# Designing a minibinder against a Flavobacteriales TonB C-terminal domain-containing protein

The target is a TonB C-terminal domain-containing protein from Flavobacteriales.

Target sequence: MKIFIKLFILISFASCNSNNSFELCAGNTHPYYHPILKYKGGFYEIKKYFYKNYRTSHGANNSGIIRIQFQVNCLGESGNYDIETYNLEYDDSVIDRKIMKQLVDLTKELTGWIPANNEEGNAVNSHKFFAFKIIDGQLKDILPK

Starting binder sequence: MKEERERLKKRIKELQRELNKYESGRKKKIVVDFSREEIEEILMFLMSQPNPSESQKRVAKFLLRVLFQ

Computed backbone of the complex, before any changes:
């Protein structure tokens, strides 16, 4: 009996360190057919959240466009983030790292995703994106509108 | 869904052709009859491509500009 207790303790410690993985569910990822991925309270709540929590940045390179694309799995978890940044003329450019980190972290902290369902009623993986316009460190606009 | 994907690919090719004419100076403006929802669908489709061509990247940047107007 003492040996079982020691093995159980070791397994418990290993389980505590595995909470950071994101996995797609089986099947296709559905990014572009319909706006079937939903959010608790509607997508307006997401925009409110970004405007409320974004902090104005006063550093260099504090204007531009940030596009964040990611996936939401059938459990409503998000992952596989891809970020592109442009200047206000839409050329590839660098933007202040603090601005990027804020927007990525705020995106990761969204927990109200309601998974899309396929035609058979089963929850599926989805693609999602946000695009942010930053002017002089201020969050001016968010896509999708 | 399959038909919708093929429709989006056709629209993307139309945008690529119009953008090429505009960038080469053969046209002074781009005029397309797309709704905002269709532009958003096309953008999401382009961004889901694993290895986008330079032409696809240019279209994506153009669509972002249009959506932010």
């Amino acid at each position: 009996m003492k040996i079982f207790i020691k093995l159980f303790i070791l397994i418990s410690f290993a389980s505590c360190n595995s909470n950071n993985s994101f996995e797609l569910c089986a099947g296709n990822t559905h990014p572009y057919y319909h706006p079937i991925l939903k959010y608790k309270g509607g997508f307006y709540e997401i925009k409110k959240y970004f405007y409320k929590n974004y902090r104005t940045s006063h550093g260099a390179n504090n204007s531009g466009i940030i596009r964040i694309q990611f996936q939401v799995n059938c459990l409503g978890e998000s992952g596989n983030y891809d970020i592109e940044t442009y200047n206000l003329e839409y050329d590839d450019s660098v933007i202040d790292r603090k601005i990027m980190k804020q927007l990525v972290d705020l995106t990761k902290e969204l927990t109200g995703w309601i998974p899309a369902n396929n035609e058979e009623g089963n929850a599926v993986n989805s693609h999602k994106f946000f695009a942010f316009k930053i002017i002089d460190g201020q969050l001016k606009d968010i896509l999708p509108k | 869904m399959k038909e919708e994907r093929e429709r989006l690919k056709k629209r993307i090719k139309e945008l690529q052709r119009e953008l090429n004419k505009y960038e080469s100076g053969r046209k002074k403006k781009i005029v397309v009859d797309f709704s905002r929802e269709e532009i958003e669908e096309i953008l999401m489709f382009l961004m889901s491509q694993p290895n986008p061509s330079e032409s696809q990247k240019r279209v994506a940047k153009f669509l972002l500009r249009v959506l932010f107007q």

Every structure and every effect on binding described here is a computational prediction, not a measurement.

## Helix 2 and the target's Tyr32–Tyr33 loop

The first variant makes the swap E41M in binder helix 2, and predicted binding is unchanged. Glu41 only grazes target Tyr33, whereas methionine lies against it. That extra nonpolar contact seems to be worth little, and the starting design remains the current lead.

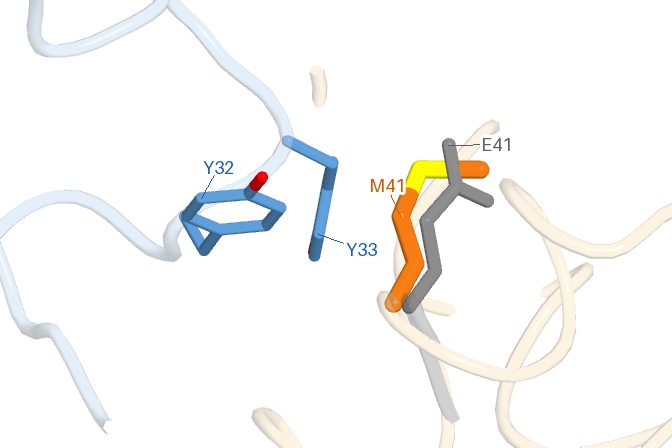
Binder swap E41M, with the old side chain in gray, the new one in orange, and target Tyr32 and Tyr33 in blue. Only one of the repeated predictions is pictured each time, with dashes for its possible hydrogen bonds; the text counts only contacts that most of the models share.

E41S/L43M/M44F/K61Y is predicted to diminish binding. Binder Met44 rests on target Tyr32 and Phe129, and phenylalanine spreads further, to Pro31, Tyr33, Gln69, His127 and Lys128. In helix 3, Tyr61 replaces the lysine's salt bridge to target Asp92 with a hydrogen bond, while binder positions 41 and 43 keep their partners. The lost charge pair may outweigh the broader packing, though the swaps cannot be separated.

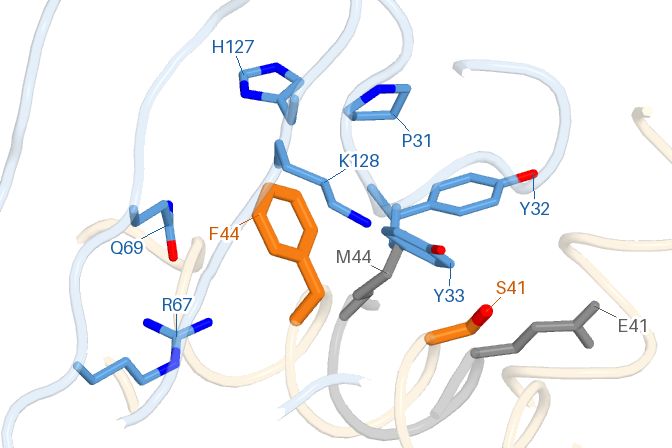
Binder swaps M44F and E41S near target Pro31, Tyr32, Tyr33, Gln69 and His127.

## Helix 3 and the surface around target Tyr90

With M47F/L64P/R65F, predicted binding is reduced. Binder Leu64 lies across target Tyr86 and Tyr90; proline leaves both and is a poor fit within a helix, making it a likely culprit. Phe47 also loses a backbone hydrogen bond to target Gln69, and Phe65 trades the arginine's hydrogen bond to the target Glu89 backbone for wider nonpolar contact.

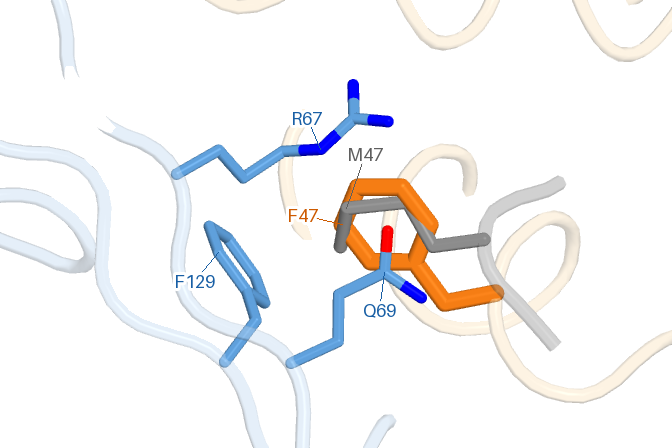
Binder swap M47F beside target Arg67, Gln69 and Phe129.

M1F/L8G/E41S/L64A is predicted to diminish binding sharply. The binder cannot be placed reliably on the target, so there are no new contacts to read. Alanine removes most of the side chain that met target Tyr86 and Tyr90, and glycine could loosen binder helix 1, but both explanations are conjecture.

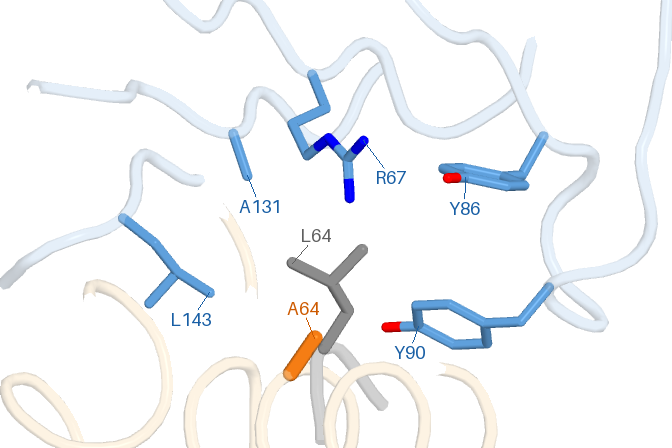
The site of binder swap L64A, with target Tyr86, Tyr90 and Leu143.

For E40K/F45M/S48K/F68L, predicted binding is reduced. Binder Phe68 covers a patch formed by target Ile65, Tyr90, Ala131, Phe132, Lys133, Asp141 and Leu143. The smaller leucine no longer reaches Ala131 through Lys133, suggesting an underfilled site. Binder Leu64 also slips off target Tyr90, and Lys48 gives up target Pro31. Lys40 gains a hydrogen bond to the target Lys145 backbone without rescuing the variant.

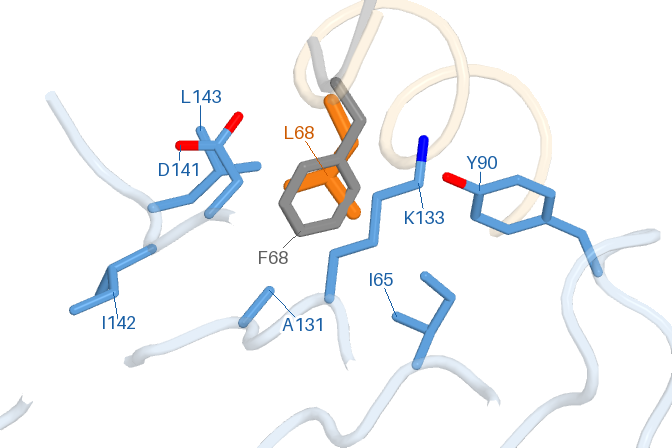
Binder swap F68L among target Ile65, Tyr90, Ala131, Lys133 and Leu143.

The combination E4H/R36Q/R65Y/F68Y greatly reduces predicted binding. Binder positions 4 and 36 loosen their hold on target Tyr33 and Lys145, respectively, and Tyr65 loses the hydrogen bond to target Glu89. Tyr68 finds one to the target Ala131 backbone, but this may not repay the cost of bringing a hydroxyl into a largely nonpolar site.

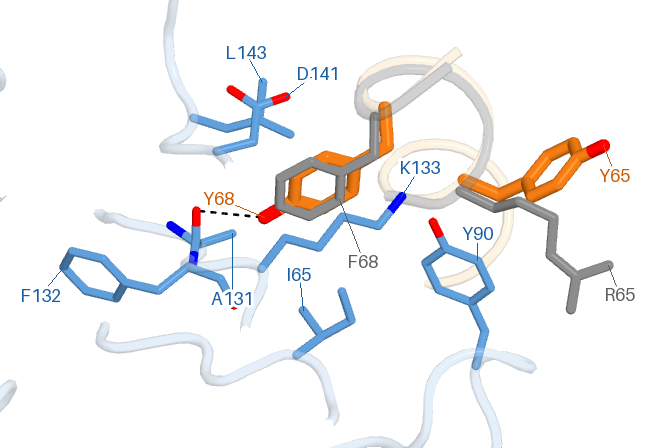
Binder swaps F68Y and R65Y with target Ile65, Tyr90, Ala131 and Leu143.

## Helix 2 near target His127 and Phe129

F45Y leaves predicted binding essentially unchanged. Neither ring at this helix 2 position makes a lasting contact with the target, so the added hydroxyl presumably has nothing to gain or disturb. The starting design is still the current lead.

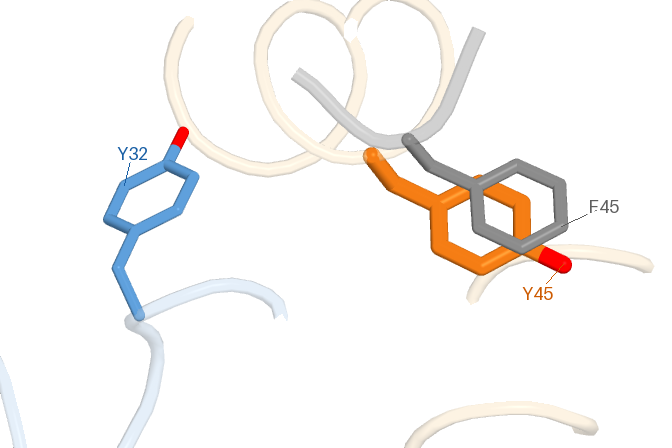
Binder swap F45Y, shown with target Tyr32.

S48L is predicted to boost binding, and this variant becomes the current lead. Binder Ser48 touches target Pro31 and His127, while leucine keeps only His127, so the contacts alone do not explain the gain. Leucine may offer the histidine ring a better nonpolar surface, and it generally favors a helix more than serine does.

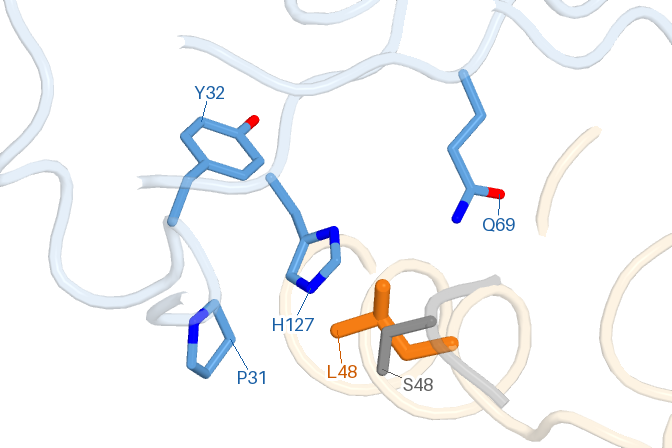
Binder swap S48L near target Pro31, Tyr32, Gln69 and His127.

On that background, M1K/L48R/L67H strongly reduces predicted binding. Binder Arg48 keeps target His127 and adds Tyr32, His67 still meets target Leu143, and position 1 stays marginal. Since the partners largely survive, the trouble is probably chemical: charged or polar groups now occupy places where leucine could shed water cheaply.

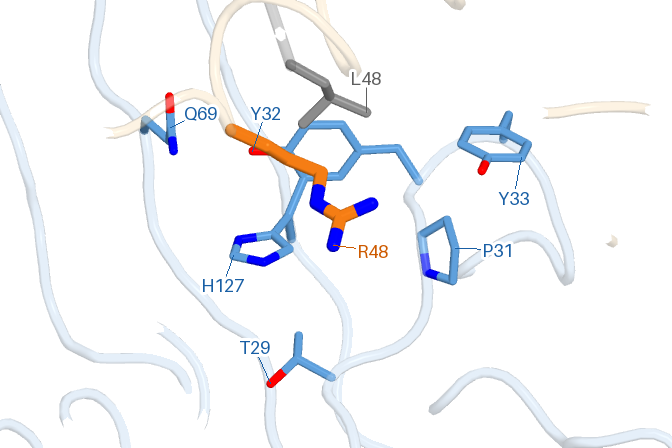
Binder swap L48R with target Pro31, Tyr32, Tyr33 and His127.

R36M/L43F/R65I is predicted to diminish binding substantially. Binder Phe43 adds target Arg67 to the leucine's contact with Phe129, but Met36 loses an already faint touch on the target's C-terminal end, and Ile65 cannot make the arginine's hydrogen bond to target Glu89. Losing both arginines or crowding position 43 could matter, though these modest contact changes hardly account for so large a drop.

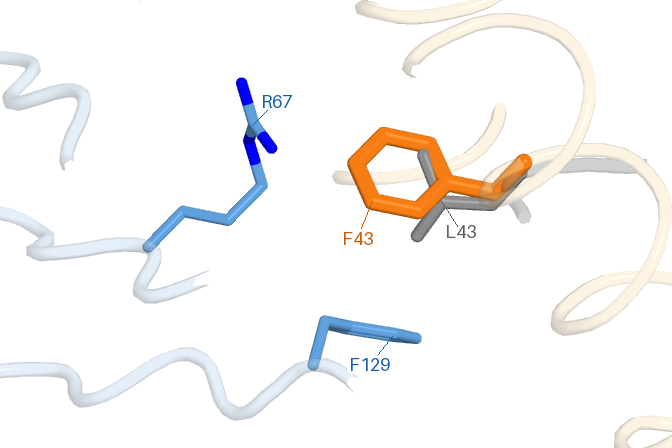
Binder swap L43F beside target Arg67 and Phe129.

## The target's C-terminal tail and its Glu84–Asp92 stretch

With E40Q/M47F/P52L/A60K, predicted binding is improved, and all four swaps pass into the current lead. Binder Gln40 settles against target Pro144 and hydrogen-bonds to the Lys145 backbone, where glutamate only brushed past. Lys60 makes a salt bridge to target Glu84 that alanine could not, while binder Lys61 leaves target Tyr86 and switches from Asp92 to Asp91. Phe47 keeps the methionine's partners, target Arg67 and Phe129, and Leu52 stays off the interface. The new polar links are plausible contributors, but no swap is isolated.

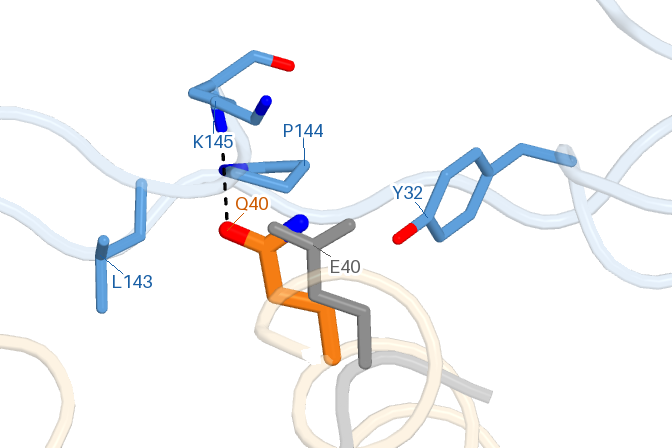
Binder swap E40Q with target Tyr32, Leu143, Pro144 and Lys145.

After L52I, predicted binding is about the same, and Leu52 stays. Neither isomer in this binder loop engages the target steadily, which fits the lack of effect.

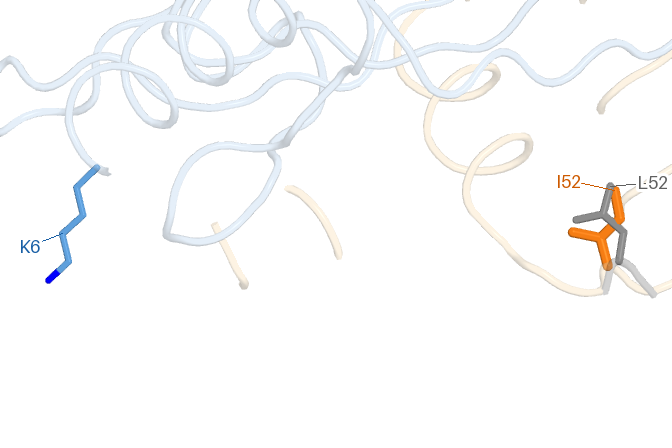
Binder swap L52I, shown with target Lys6.

The single swap L64Q reduces predicted binding. Binder Leu64 spans target Tyr86 and Tyr90, but glutamine holds only Tyr90. Like charges also draw close, binder Arg36 to target Lys145 and binder Lys60 to target Arg67. The simplest reading is that the tyrosines need a sizeable nonpolar partner, consistent with the variants carrying proline or alanine here.

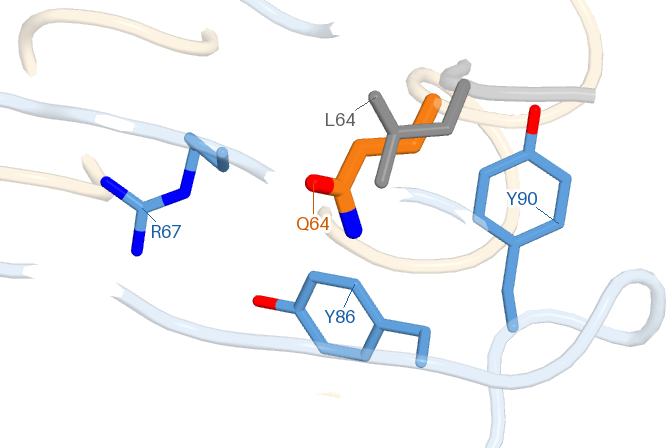
Binder swap L64Q beside target Arg67, Tyr86 and Tyr90.

M1Q/Q40W/R65W is predicted to diminish binding. Binder Trp40 covers target Phe129, Leu143 and Pro144 but forfeits the glutamine's hydrogen bond to the Lys145 backbone. Trp65 simply retains target Tyr90, and Gln1 sits clear of the interface. At the target's tail, a well-placed polar group may be worth more than added bulk.

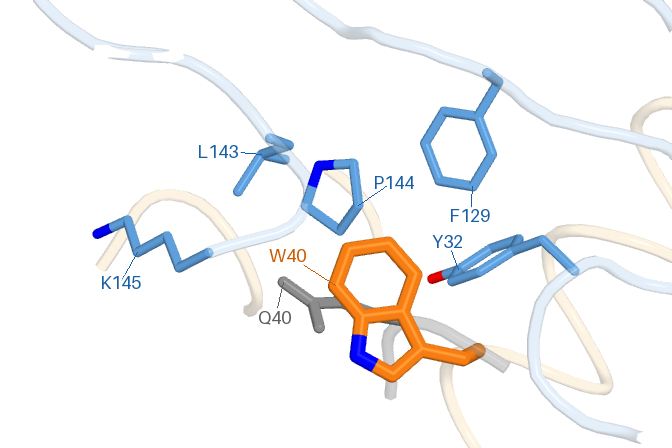
Binder swap Q40W with target Phe129, Leu143, Pro144 and Lys145.

For E41L/F47T/K57V/K60H, predicted binding is greatly reduced. Binder His60 loses the salt bridge to target Glu84, the short Thr47 keeps target Phe129 but not Arg67, and Leu41 drops the contact that Glu41 now makes with target Tyr33. Position 57 has no steady partner either way. The whole binder shifts, perhaps because helices 2 and 3 lose support together.

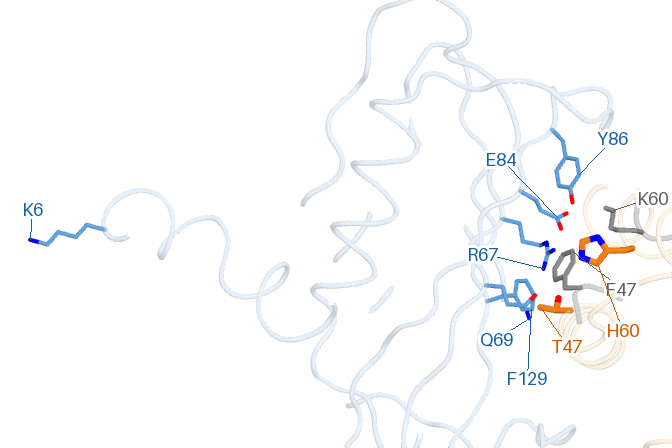
Binder swaps F47T and K60H near target Arg67, Glu84, Tyr86 and Phe129.

E4R/F47Y/L67F brings a large reduction in predicted binding. Binder Tyr47 keeps target Arg67 but exchanges Phe129 for Glu84, while Phe67 extends beyond target Leu143 to Phe129 and Pro144. Arg4 moves from target Tyr33 to His34, and binder Gln40 loses its hydrogen bond to the tail. The hydroxyl may pull ring 47 out of place, or the bulk at 67 may disturb the tail.

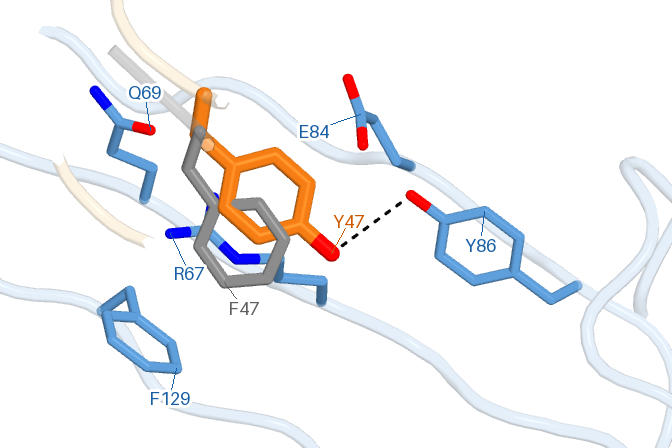
Binder swap F47Y among target Arg67, Gln69, Glu84, Tyr86 and Phe129.

## The surface around target Pro31, Tyr32 and Tyr33

With E41D/L48A/P50D, predicted binding is reduced. Binder Ala48 no longer reaches target His127, Asp41 meets target Tyr32 instead of Tyr33, and binder Met44 loses Tyr32. Asp50, in a binder loop, finds no regular partner. Given the earlier gain from S48L alone, removing that leucine probably contributes.

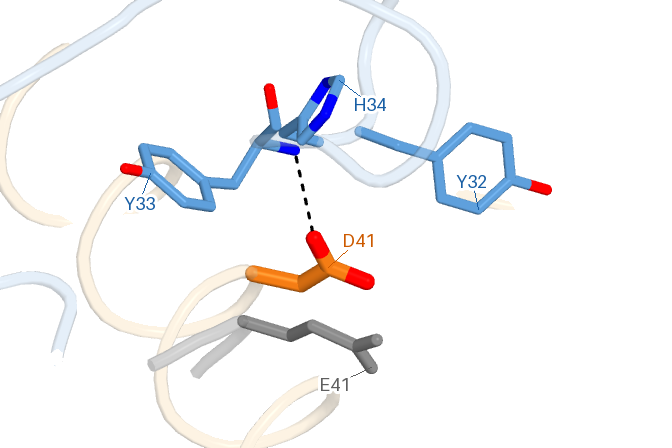
Binder swap E41D beside target Tyr32, Tyr33 and His34.

E4I/E41A/L67W is predicted to diminish binding. Both binder glutamates rest on target Tyr33, neither replacement does, and binder Met44 lets go of Tyr32 and Tyr33. Trp67 spreads over target Phe129 and Leu143 through Lys145, yet binder Gln40 loses its hydrogen bond, just as it does alongside Phe67. The repetition suggests that large rings at 67 compete with that bond.

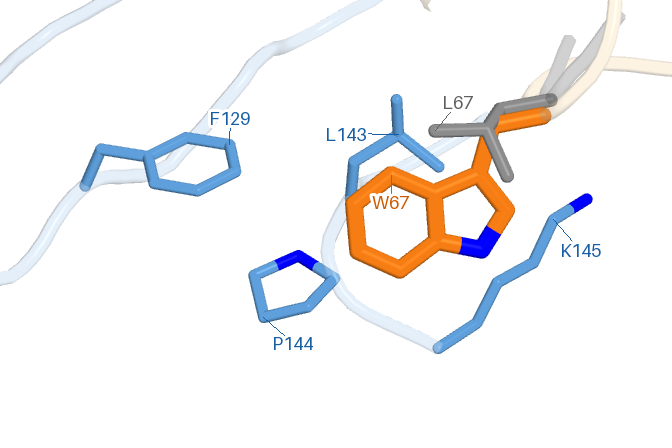
Binder swap L67W with target Phe129, Leu143, Pro144 and Lys145.

E14H/M44L/R58K is predicted to boost binding and becomes the current lead. Binder Leu44 keeps target Tyr32, Tyr33, His127 and Phe129, adds Pro31, and releases Gln69 and Lys128. Binder Leu48 picks up Gln69, and Glu4 gains a hydrogen bond to target Tyr33. The branched, less flexible leucine may fit better than methionine. Positions 14 and 58 lack steady target contacts, although indirect help from them cannot be excluded.

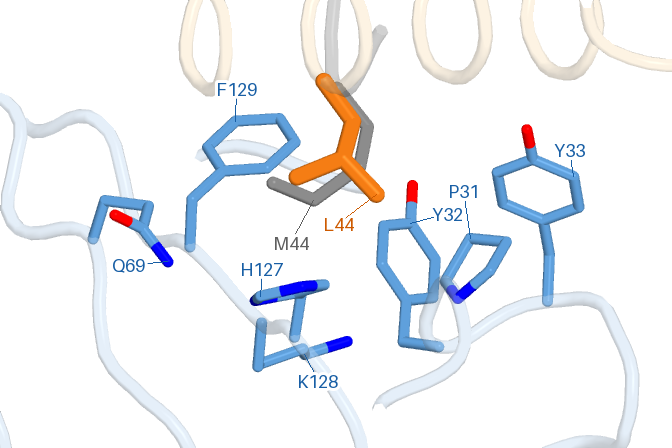
Binder swap M44L among target Pro31, Tyr32, Tyr33, His127 and Phe129.

## What this target wants from a binder

That variant is the best overall, carrying E14H/E40Q/M44L/M47F/S48L/P52L/R58K/A60K. Its predicted binding is greatly improved over the start, and its interface is modelled with confidence.

Final binder sequence: MKEERERLKKRIKHLQRELNKYESGRKKKIVVDFSREEIQEILLFLFLQPNLSESQKKVKKFLLRVLFQ

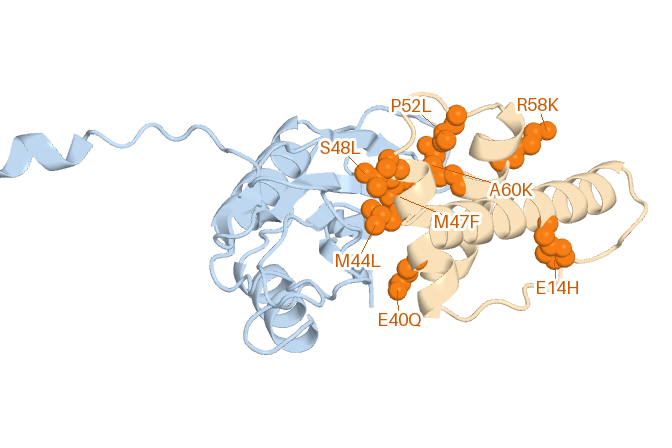
The final complex, with the target in pale blue, the binder in pale orange, and side chains that differ from the start as orange spheres.

The predictions favor a closely fitted nonpolar face built from binder helices 2 and 3. On helix 2, Leu44 sits between the target's Pro31–Tyr33 loop and Phe129, Phe47 meets target Arg67 and Phe129, and Leu48 covers target His127. On helix 3, Leu64 spans target Tyr86 and Tyr90, Leu67 meets target Leu143, and Phe68 fills the patch around target Ile65 and Ala131. Single swaps support the leucines at 48 and 64; the other preferences are inferred from combinations.

Around that face, the predictions favor polar side chains with specific partners: binder Gln40 with the target Lys145 backbone, Lys60 with target Glu84, Lys61 with target Asp91, and Glu4 with target Tyr33. Binder positions 45 and 52 tolerate the conservative swaps tried.

They argue against polar, very small or helix-breaking residues at binder position 64 and, less directly, against small or charged residues at 48, a smaller side chain or an added hydroxyl in place of Phe47 or Phe68, and large rings at 40 or 67. Several variants reach more of the target and still lose predicted binding, so the better bet is a side chain that fits its patch and leaves the neighboring polar links intact.